# Mutating a minibinder against a DUF167 family protein

The target is a DUF167 family protein from Lichenihabitans.

Target sequence: MVLKADRQIFAPAFSSDGDGVRLSVRVTPRAGRTGIDGLVVDADGRASVQVRLVAAPVEGAANASLIAALAAALNLRKRDITIRSGATSRQKILHLAGDAPAIVERLELLLNPTGP

Starting minibinder: SNNYFSKFGRFLEDLETAVYEQALKAQKYILKNKGKSYEEVKKELKKRLLKAQNKVVKEHRKKIPLNPAFLKQAGEAAVKVFEKMLKLAWKLIQ

Predicted complex (target, then binder):
């Protein structure tokens, strides 16, 4: 008998999804400065990109700041970024509309910068 | 597995494959070692899982930087799932 988990062990932080990229983010509001801290994995195997935001932990302010920071970092329009789930949560799923290979490449560069 | 092409995603997919392969081998190990306690079986099979994980990390570290915190978190999640699979296999074989 082959053992089978109820679901995948790991969920990737970002992957191609239709006409763009699905991105999992974990937000830390009220940080000293806005920044992308890298990848994290929770106890259930879910990977996310950790993002620090200066914005207060008020839902609208944090979401707007997150969208603005990602749009700038990924060279996307704010309208190309939608929150698919977790609007009131620190753990969010976003959709990034656009050329998926290009967006994935940009994300990998942000998470793996070539030296200072 | 499907629809993601990131190097980090491929690492996680290979780590998941290693867990499933070790869980399959665990069933054979339990059958061949029926005189051992659950704790003895778990200790040996976790050791084998850690070796398999290290092989995956070594292969992927050539291609991407895998920071220690990310590796620790991923490894702990993998062990947690493996222990659940092992406990189920143990119950089914008893």
């Amino acid at each position: 008998m082959v053992l089978k988990a109820d679901r995948q062990i790991f969920a990737p932080a970002f992957s191609s999804d239709g006409d763009g990229v699905r991105l999992s983010v974990r937000v830390t509001p009220r940080a000293g400065r806005t920044g992308i801290d890298g990848l994290v994995v929770d106890a259930d195997g879910r990977a996310s990109v950790q993002v620090r935001l200066v914005a207060a932990p008020v839902e609208g302010a944090a979401n707007a700041s997150l969208i603005a920071a990602l749009a700038a970092a990924l060279n996307l329009r704010k309208r190309d970024i939608t929150i698919r789930s977790g609007a009131t949560s620190r753990q969010k799923i976003l959709h990034l509309a656009g050329d998926a290979p290009a967006i994935v490449e940009r994300l990998e560069l942000l998470l793996n910068p070539t030296g200072p | 597995s499907n629809n993601y092409f990131s190097k980090f995603g491929r690492f996680l997919e290979d780590l998941e494959t290693a867990v499933y392969e070790q869980a399959l081998k665990a069933q054979k190990y339990i059958l061949k070692n029926k005189g051992k306690s659950y704790e003895e079986v778990k200790k040996e099979l976790k050791k084998r899982l850690l070796k398999a994980q290290n092989k995956v990390v070594k292969e992927h570290r050539k291609k991407i930087p895998l920071n220690p915190a990310f590796l620790k978190q991923a490894g702990e999640a993998a062990v947690k799932v493996f222990e659940k699979m092992l406990k189920l296999a143990w119950k089914l074989i008893q």

All the structures and outcomes described here are computed predictions, not laboratory measurements.

1. The first mutant has phenylalanine in place of Tyr4 and isoleucine in place of Val19. Tyr4, in the binder's opening loop, grazes target Ser15 and Ser16, while Val19, in helix 1, rests against target Ile9. The mutant ranks worse than the starting design, which remains the running best. It cannot be placed reliably on the target, so no contacts show whether the lost hydroxyl or the added methyl group is responsible.

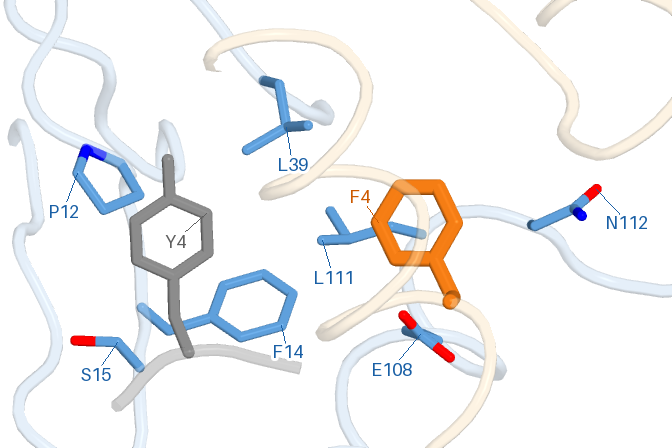
Phenylalanine in place of Tyr4, overlaid on the earlier pose near target Phe14, Ser15 and Glu108, with the old side chain gray, the new one orange and target residues blue. Throughout, dashed lines are the polar contacts of just the one model drawn; the text counts only contacts that most of the models share.

2. Glycine goes in place of Ala74, a helix 3 residue in light contact with target Phe10 and Val41. This mutant is predicted to bind worse, and its position on the target is uncertain. Glycine removes a methyl group beside hydrophobic target residues and also makes a helical backbone more flexible, and either effect could explain the loss.

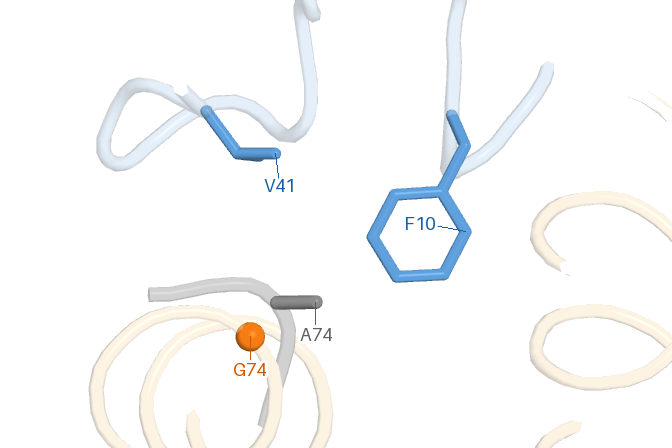
Glycine in place of Ala74, overlaid on the earlier pose beside target Phe10 and Val41.

3. This mutant carries glutamate in place of Gln73. The glutamine, in helix 3, lies against target Val40 and Val41 and hydrogen bonds to the latter's backbone. The mutant ranks worse, with no dependable binding mode. Glutamate has nearly the same shape, but its charged side chain cannot donate a hydrogen bond and is probably a poor neighbour for the valines.

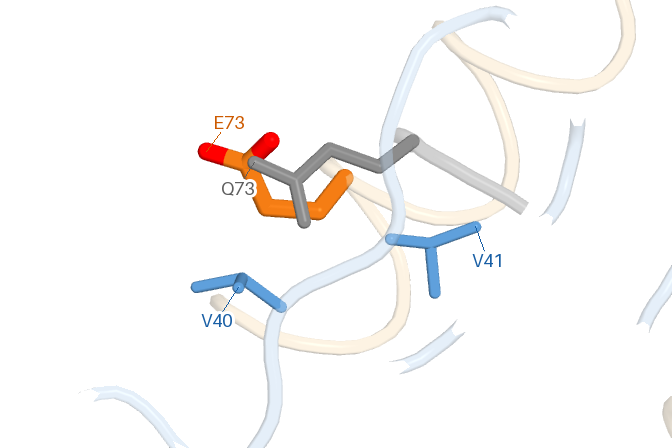
Glutamate in place of Gln73, with target Val40 and Val41.

4. Tyrosine in place of Gln73 puts an aromatic ring where the amide meets the backbone of target Val41. Predicted binding is worse, and the complex has no well-defined arrangement. Tyrosine can donate a hydrogen bond, but its large, rigid ring may hold the hydroxyl too far from the spot that glutamine reaches.

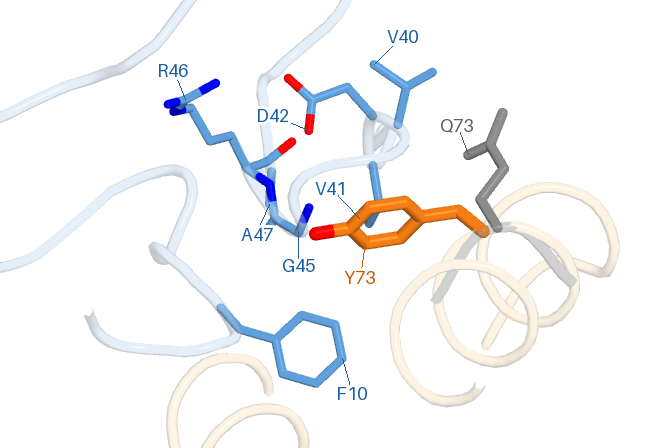
Tyrosine in place of Gln73, overlaid on the earlier pose near target Val40, Val41 and Asp42.

5. Two mutations come together, leucine in place of Phe8 and methionine in place of Leu88. Phe8, in helix 1, nestles against target Leu39, Glu108 and Leu111, whereas Leu88, in helix 3, has no consistent partner on the target. The pair ranks worse and yields no trustworthy placement. Losing the broad aromatic ring seems the likelier cause, although the two mutations are not separated.

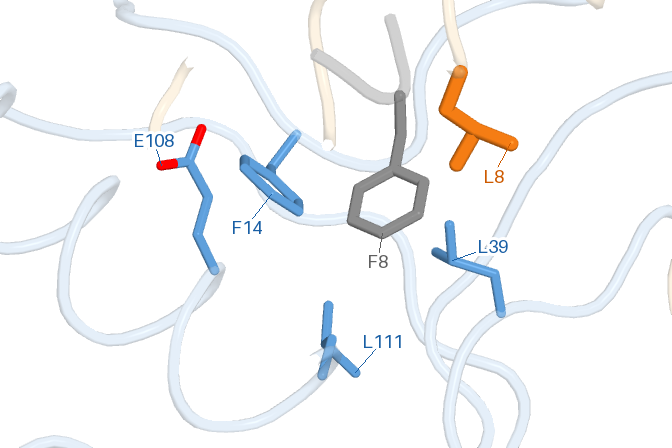
Leucine in place of Phe8, with target Phe14, Leu39, Glu108 and Leu111.

6. Arginine stands in place of Tyr20, which reaches from helix 1 to target Ala5 and Ile9. The mutant ranks about the same and is not kept. Arg20 still leans on target Ile9 and adds a hydrogen bond to the backbone of target Arg7. Among other shifts, binder Lys84 gains a salt bridge to target Asp44, while binder Gln73 loses its hydrogen bond to target Val41. The gains and losses may roughly cancel.

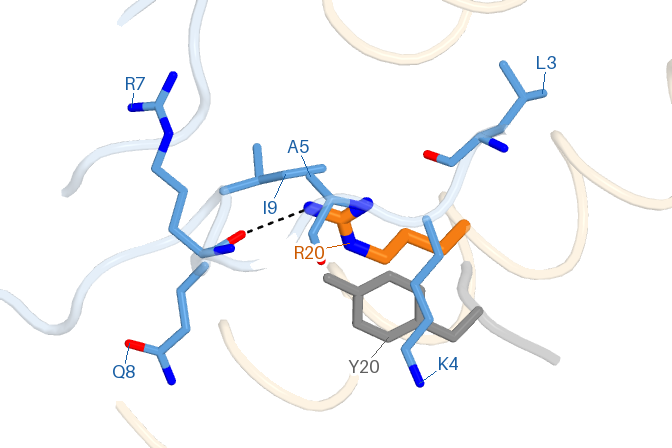
Arginine in place of Tyr20, with target Ala5, Arg7 and Ile9.

7. Lysine in place of Ala74 brings a long, charged side chain to the position that brushes target Phe10 and Val41. The mutant is predicted to bind worse and cannot be positioned with confidence. Taken with the glycine result, this suggests that the site suits a small nonpolar group and has little tolerance for length or charge.

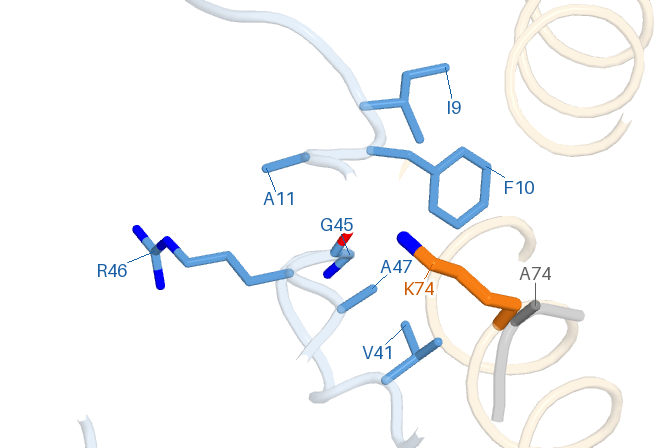
Lysine in place of Ala74, overlaid on the earlier pose near target Phe10, Val41 and Ala47.

8. Here the binder has arginine in place of Phe8 and aspartate in place of Lys80. Phe8 sits against target Leu39, Glu108 and Leu111, and Lys80, in helix 3, forms a salt bridge with target Asp44. The mutant ranks worse, and no reliable complex emerges. Either mutation could be at fault, since one brings a charge up to the leucines and the other sets an acid opposite an acid.

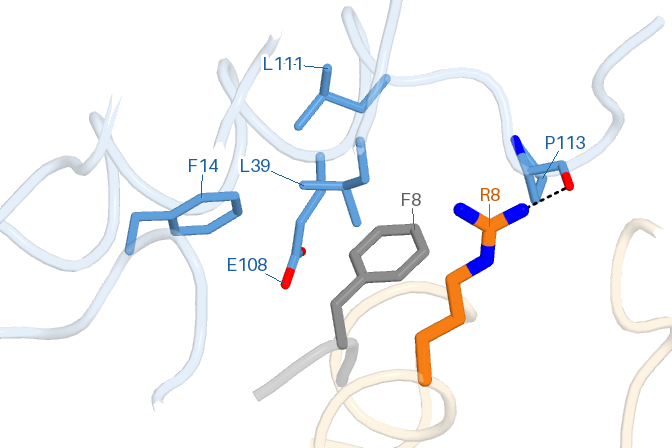
Arginine in place of Phe8, with target Leu39, Glu108 and Leu111.

9. Lysine goes in place of Gln73, the binder residue that covers target Val40 and Val41 and bonds to the backbone there. Binding is predicted to be worse, and the binder's placement is again unresolved. Since glutamate, tyrosine and lysine all fall short, the site probably favors the particular reach and neutral amide of glutamine.

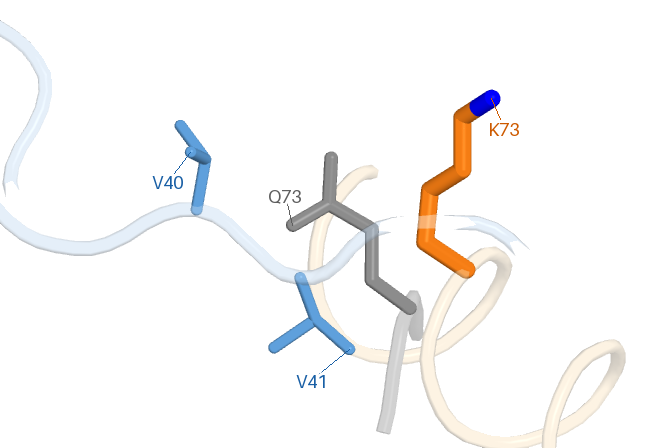
Lysine in place of Gln73, with target Val40 and Val41.

10. This mutant combines leucine in place of Phe5 with glutamate in place of Leu88. Phe5, in the opening loop, rests on target Ser16, and Leu88 makes no lasting contact with the target. The mutant ranks better and becomes the running best, so both mutations are carried forward. Leu5 only skims target Pro12, Ser15 and Glu108, and Glu88 stays out of the interface, so the contacts do not explain the gain. A loop that settles more easily and a more polar helix surface are both possibilities.

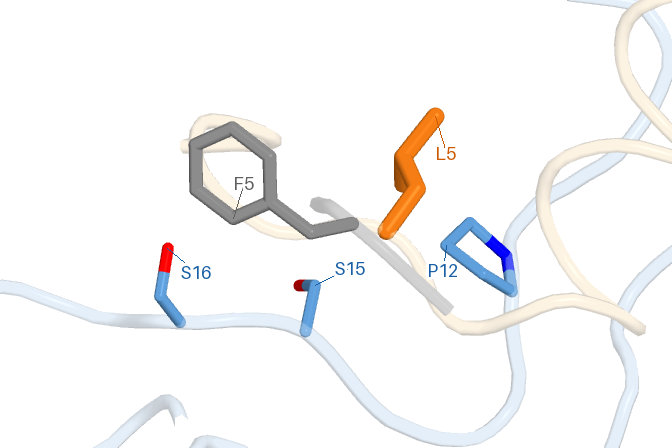
Leucine in place of Phe5, with target Pro12, Ser15 and Ser16.

11. Valine is introduced in place of Ala77, a helix 3 residue that only just reaches target Phe10, Asp42, Ala43 and Gly45. The mutant is predicted to bind far better and takes over as the running best. Val77 fits against target Phe10, Ala43 and Gly45, and binder Ala74, one helical turn away, now presses on target Phe10 as well. This mutation comes alone, so the gain belongs to it. Its two extra methyl groups probably fill a gap that alanine leaves open, burying more nonpolar surface.

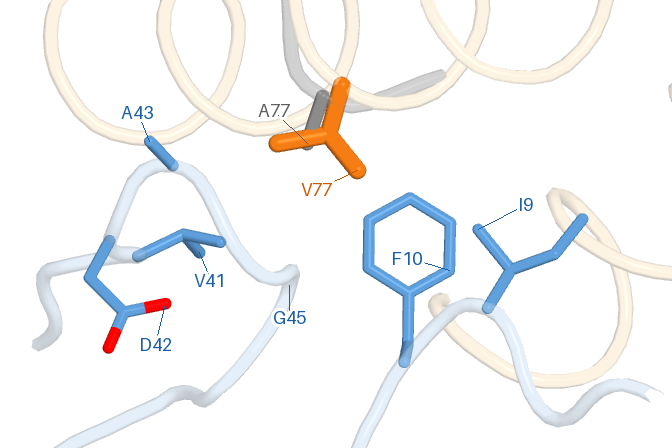
Valine in place of Ala77, with target Phe10, Asp42, Ala43 and Gly45.

12. Tyrosine in place of Gly9 is paired with tryptophan in place of Pro65. Gly9, in helix 1, grazes target Pro12, and Pro65, in the loop before helix 3, lies against target Asn112. The mutant ranks far worse. Tyr9 meets target Pro12 and hydrogen bonds to the backbone of target Ala13, and Trp65 meets target Pro113. However, the binder shifts, its Tyr4 losing its hold on target Ser16 and Val104 and its Ser6 leaving target Phe14. The large rings seem to make local contacts at the expense of the overall fit.

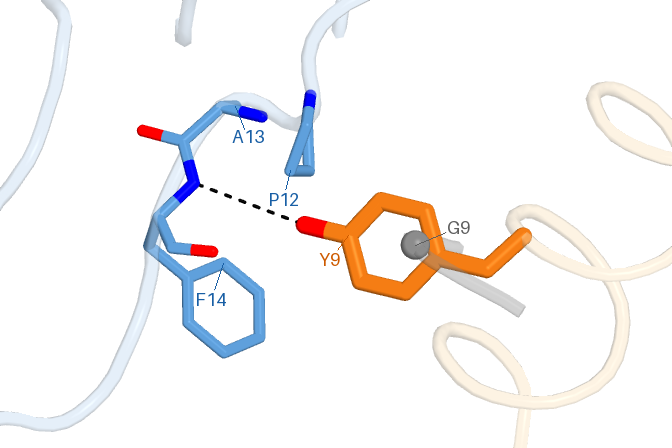
Tyrosine in place of Gly9, with target Pro12, Ala13 and Phe14.

13. Leucine goes in place of Lys7, a helix 1 residue that lies alongside target Glu108 and makes a backbone hydrogen bond to it. Predicted binding is essentially unchanged, and the running best keeps its lysine. Leu7 preserves both the packing and the bond. A bond made through the backbone needs no particular side chain, which may be why the positive charge is dispensable.

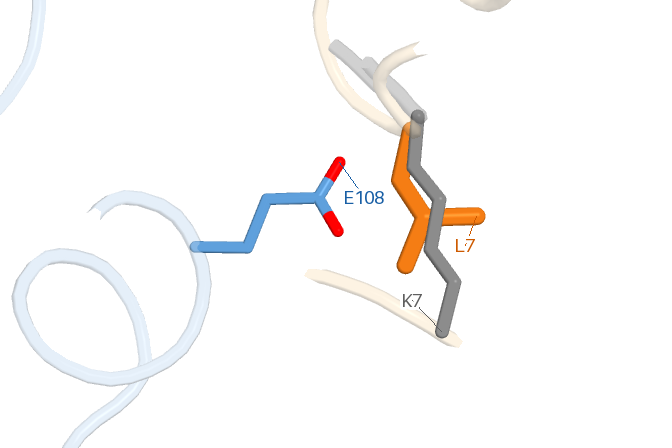
Leucine in place of Lys7, with target Glu108.

14. The next mutation is tyrosine in place of Leu12, which extends from helix 1 onto target Phe10. The mutant is predicted to bind far worse. Tyr12 contacts target Phe10 and Pro12, and binder Glu16 gains packing and a hydrogen bond with target Phe10, but binder Tyr4 loses its backbone bond to target Ser16. The larger, more polar side chain may disturb the seating of helix 1 and the loop before it, despite the added contacts.

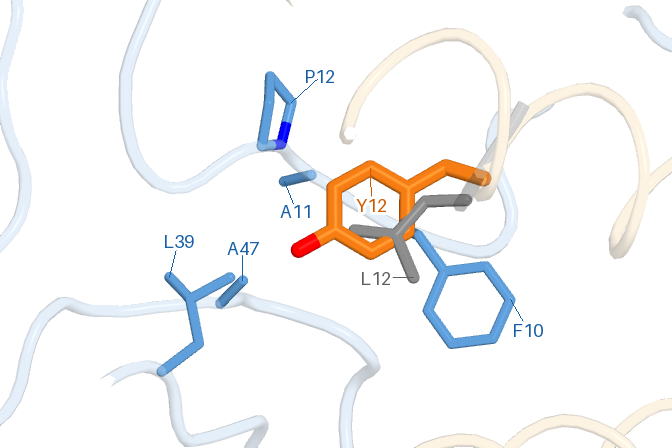
Tyrosine in place of Leu12, with target Phe10, Pro12 and Leu39.

15. This mutant has leucine in place of Gly9, which lightly touches target Pro12, and isoleucine in place of Val77, which sits against target Phe10, Ala43 and Gly45. It ranks far worse. Leu9 rests on target Pro12, and Ile77 keeps target Phe10 but trades Ala43 and Gly45 for target Val41. Binder Tyr4 and Lys7 lose their backbone bonds to the target. Both mutants that enlarge Gly9 loosen these N-terminal attachments in some way, which hints at crowding, but neither isolates that position, and isoleucine may itself be too large.

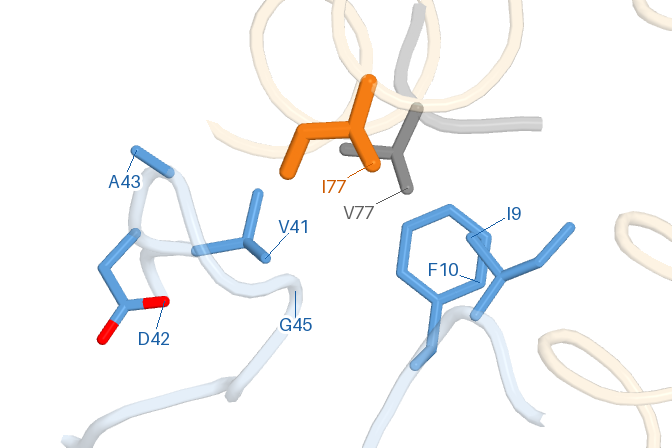
Isoleucine in place of Val77, with target Phe10, Val41, Ala43 and Gly45.

16. Tyrosine in place of the binder's own Val41 accompanies lysine in place of Pro65. This valine, in helix 2, has no regular contact with the target, while the proline leans on target Asn112. The mutant ranks better, and both mutations pass into the running best. Tyr41 remains outside the interface, and Lys65 makes a backbone hydrogen bond to target Asn112. Unlike proline, lysine has a backbone NH and allows the loop more freedom, which could account for the gain, though a contribution from Tyr41 cannot be excluded.

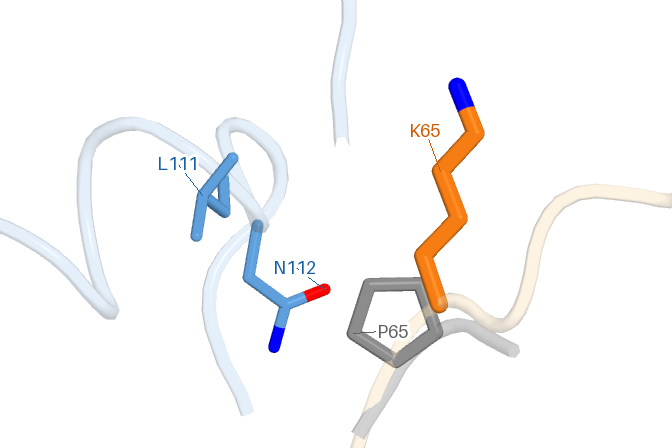
Lysine in place of Pro65, with target Leu111 and Asn112.

17. Valine appears twice, in place of Leu12 and in place of Ile64. Leu12 bears on target Phe10, and Ile64, in the loop before helix 3, brushes target Asn112. Predicted binding is far worse. Each valine keeps the same partner, but binder Gln27 loses its packing with target Met1, as does binder Gln73 with target Val40. Valine is shorter than leucine and less at home in a helix, so position 12 is a plausible cause, though it is not tested alone here.

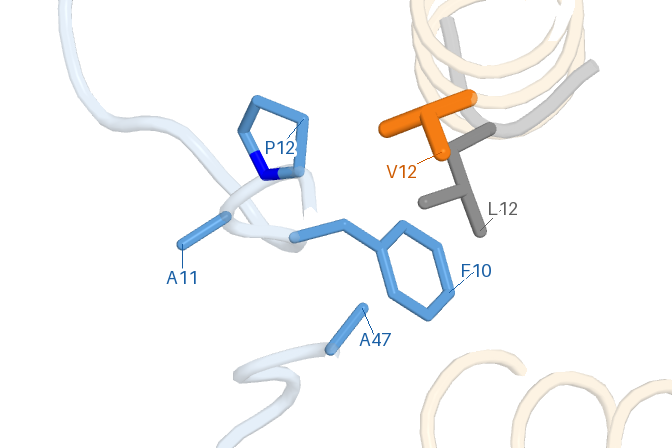
Valine in place of Leu12, with target Phe10, Pro12 and Ala47.

18. Glutamate goes in place of Leu92, which touches target Met1 from near the end of helix 3. The mutant ranks about level with the running best and is not adopted. Glu92 lies against target Val2 instead. Contacts between chain ends are often loose and exposed to water, which may explain why either side chain serves.

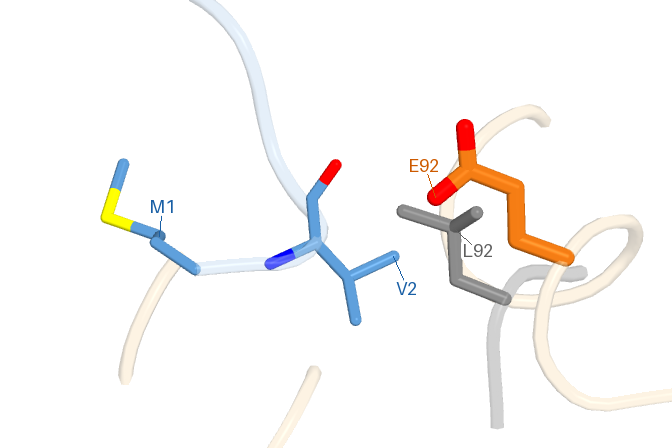
Glutamate in place of Leu92, with target Met1 and Val2.

19. Phenylalanine in place of Tyr4 is combined with valine in place of Phe70. In the running best, Tyr4 lies against target Pro101 and Val104 and makes a backbone hydrogen bond to target Ser16, while Phe70, in helix 3, covers target Leu39, Val40 and Val41. The mutant ranks worse. Phe4 merely rests on target Ser16, and Val70 hardly reaches the strand that the ring covered. Binder Phe8 also slips from target Glu108 and Leu111, and binder Lys65 loses its bond to target Asn112. Both mutated positions give up contacts, so both may contribute.

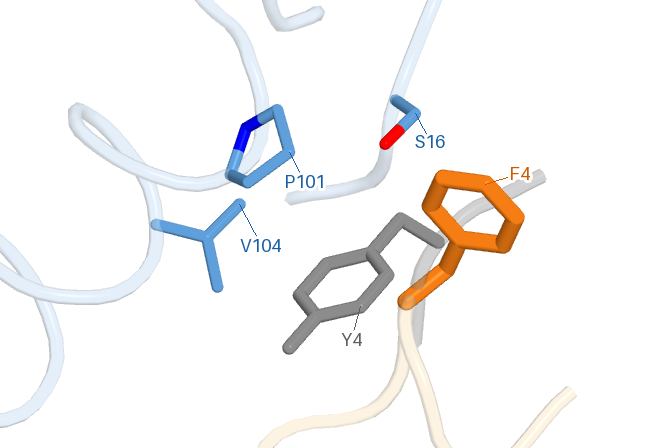
Phenylalanine in place of Tyr4, with target Ser16, Pro101 and Val104.

The best design overall is mutant 16, with leucine in place of Phe5, tyrosine in place of Val41, lysine in place of Pro65, valine in place of Ala77 and glutamate in place of Leu88. It is predicted to bind far better than the starting design, and its interface is modelled with confidence.

Final minibinder: SNNYLSKFGRFLEDLETAVYEQALKAQKYILKNKGKSYEEYKKELKKRLLKAQNKVVKEHRKKIKLNPAFLKQAGEVAVKVFEKMLKEAWKLIQ

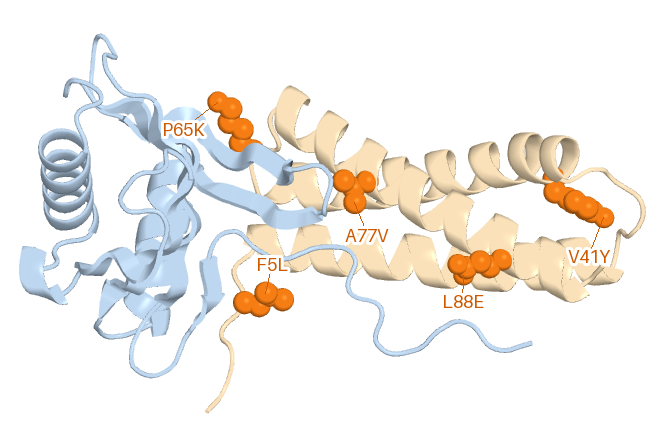
The whole final complex, with the target pale blue, the binder pale orange and the side chains that differ from the start as orange spheres.

Against this target, the predictions favor a binder that surrounds target Ile9 and Phe10 with closely fitted, mostly nonpolar side chains. Binder Leu12, Leu15, Ala74 and Val77 meet the phenylalanine, while binder Glu16, Val19, Tyr20 and Val81 meet the isoleucine. Size appears decisive: valine at 77 gives the clearest single gain, and leucine at 12 and alanine at 74 outrank the alternatives tried. Along the target strand from Leu39 to Val41, the favored binder has phenylalanines at 8 and 70 and a glutamine at 73 that bonds to the target backbone.

Around this core, the predictions favor backbone hydrogen bonds from binder positions 4, 7 and 65 to target Ser16, Glu108 and Asn112, respectively, with tyrosine kept at 4 and probably no proline at 65. Binder positions 7, 20 and 92 each tolerate the one substitution tried. The predictions argue against glycine or lysine at 74, charge or a ring at 73, and tyrosine at 12. Less firmly, because those mutations come in pairs, they also argue against bulk at 9, an acid at 80, anything larger than valine at 77, and loss of the aromatic rings at 8 and 70.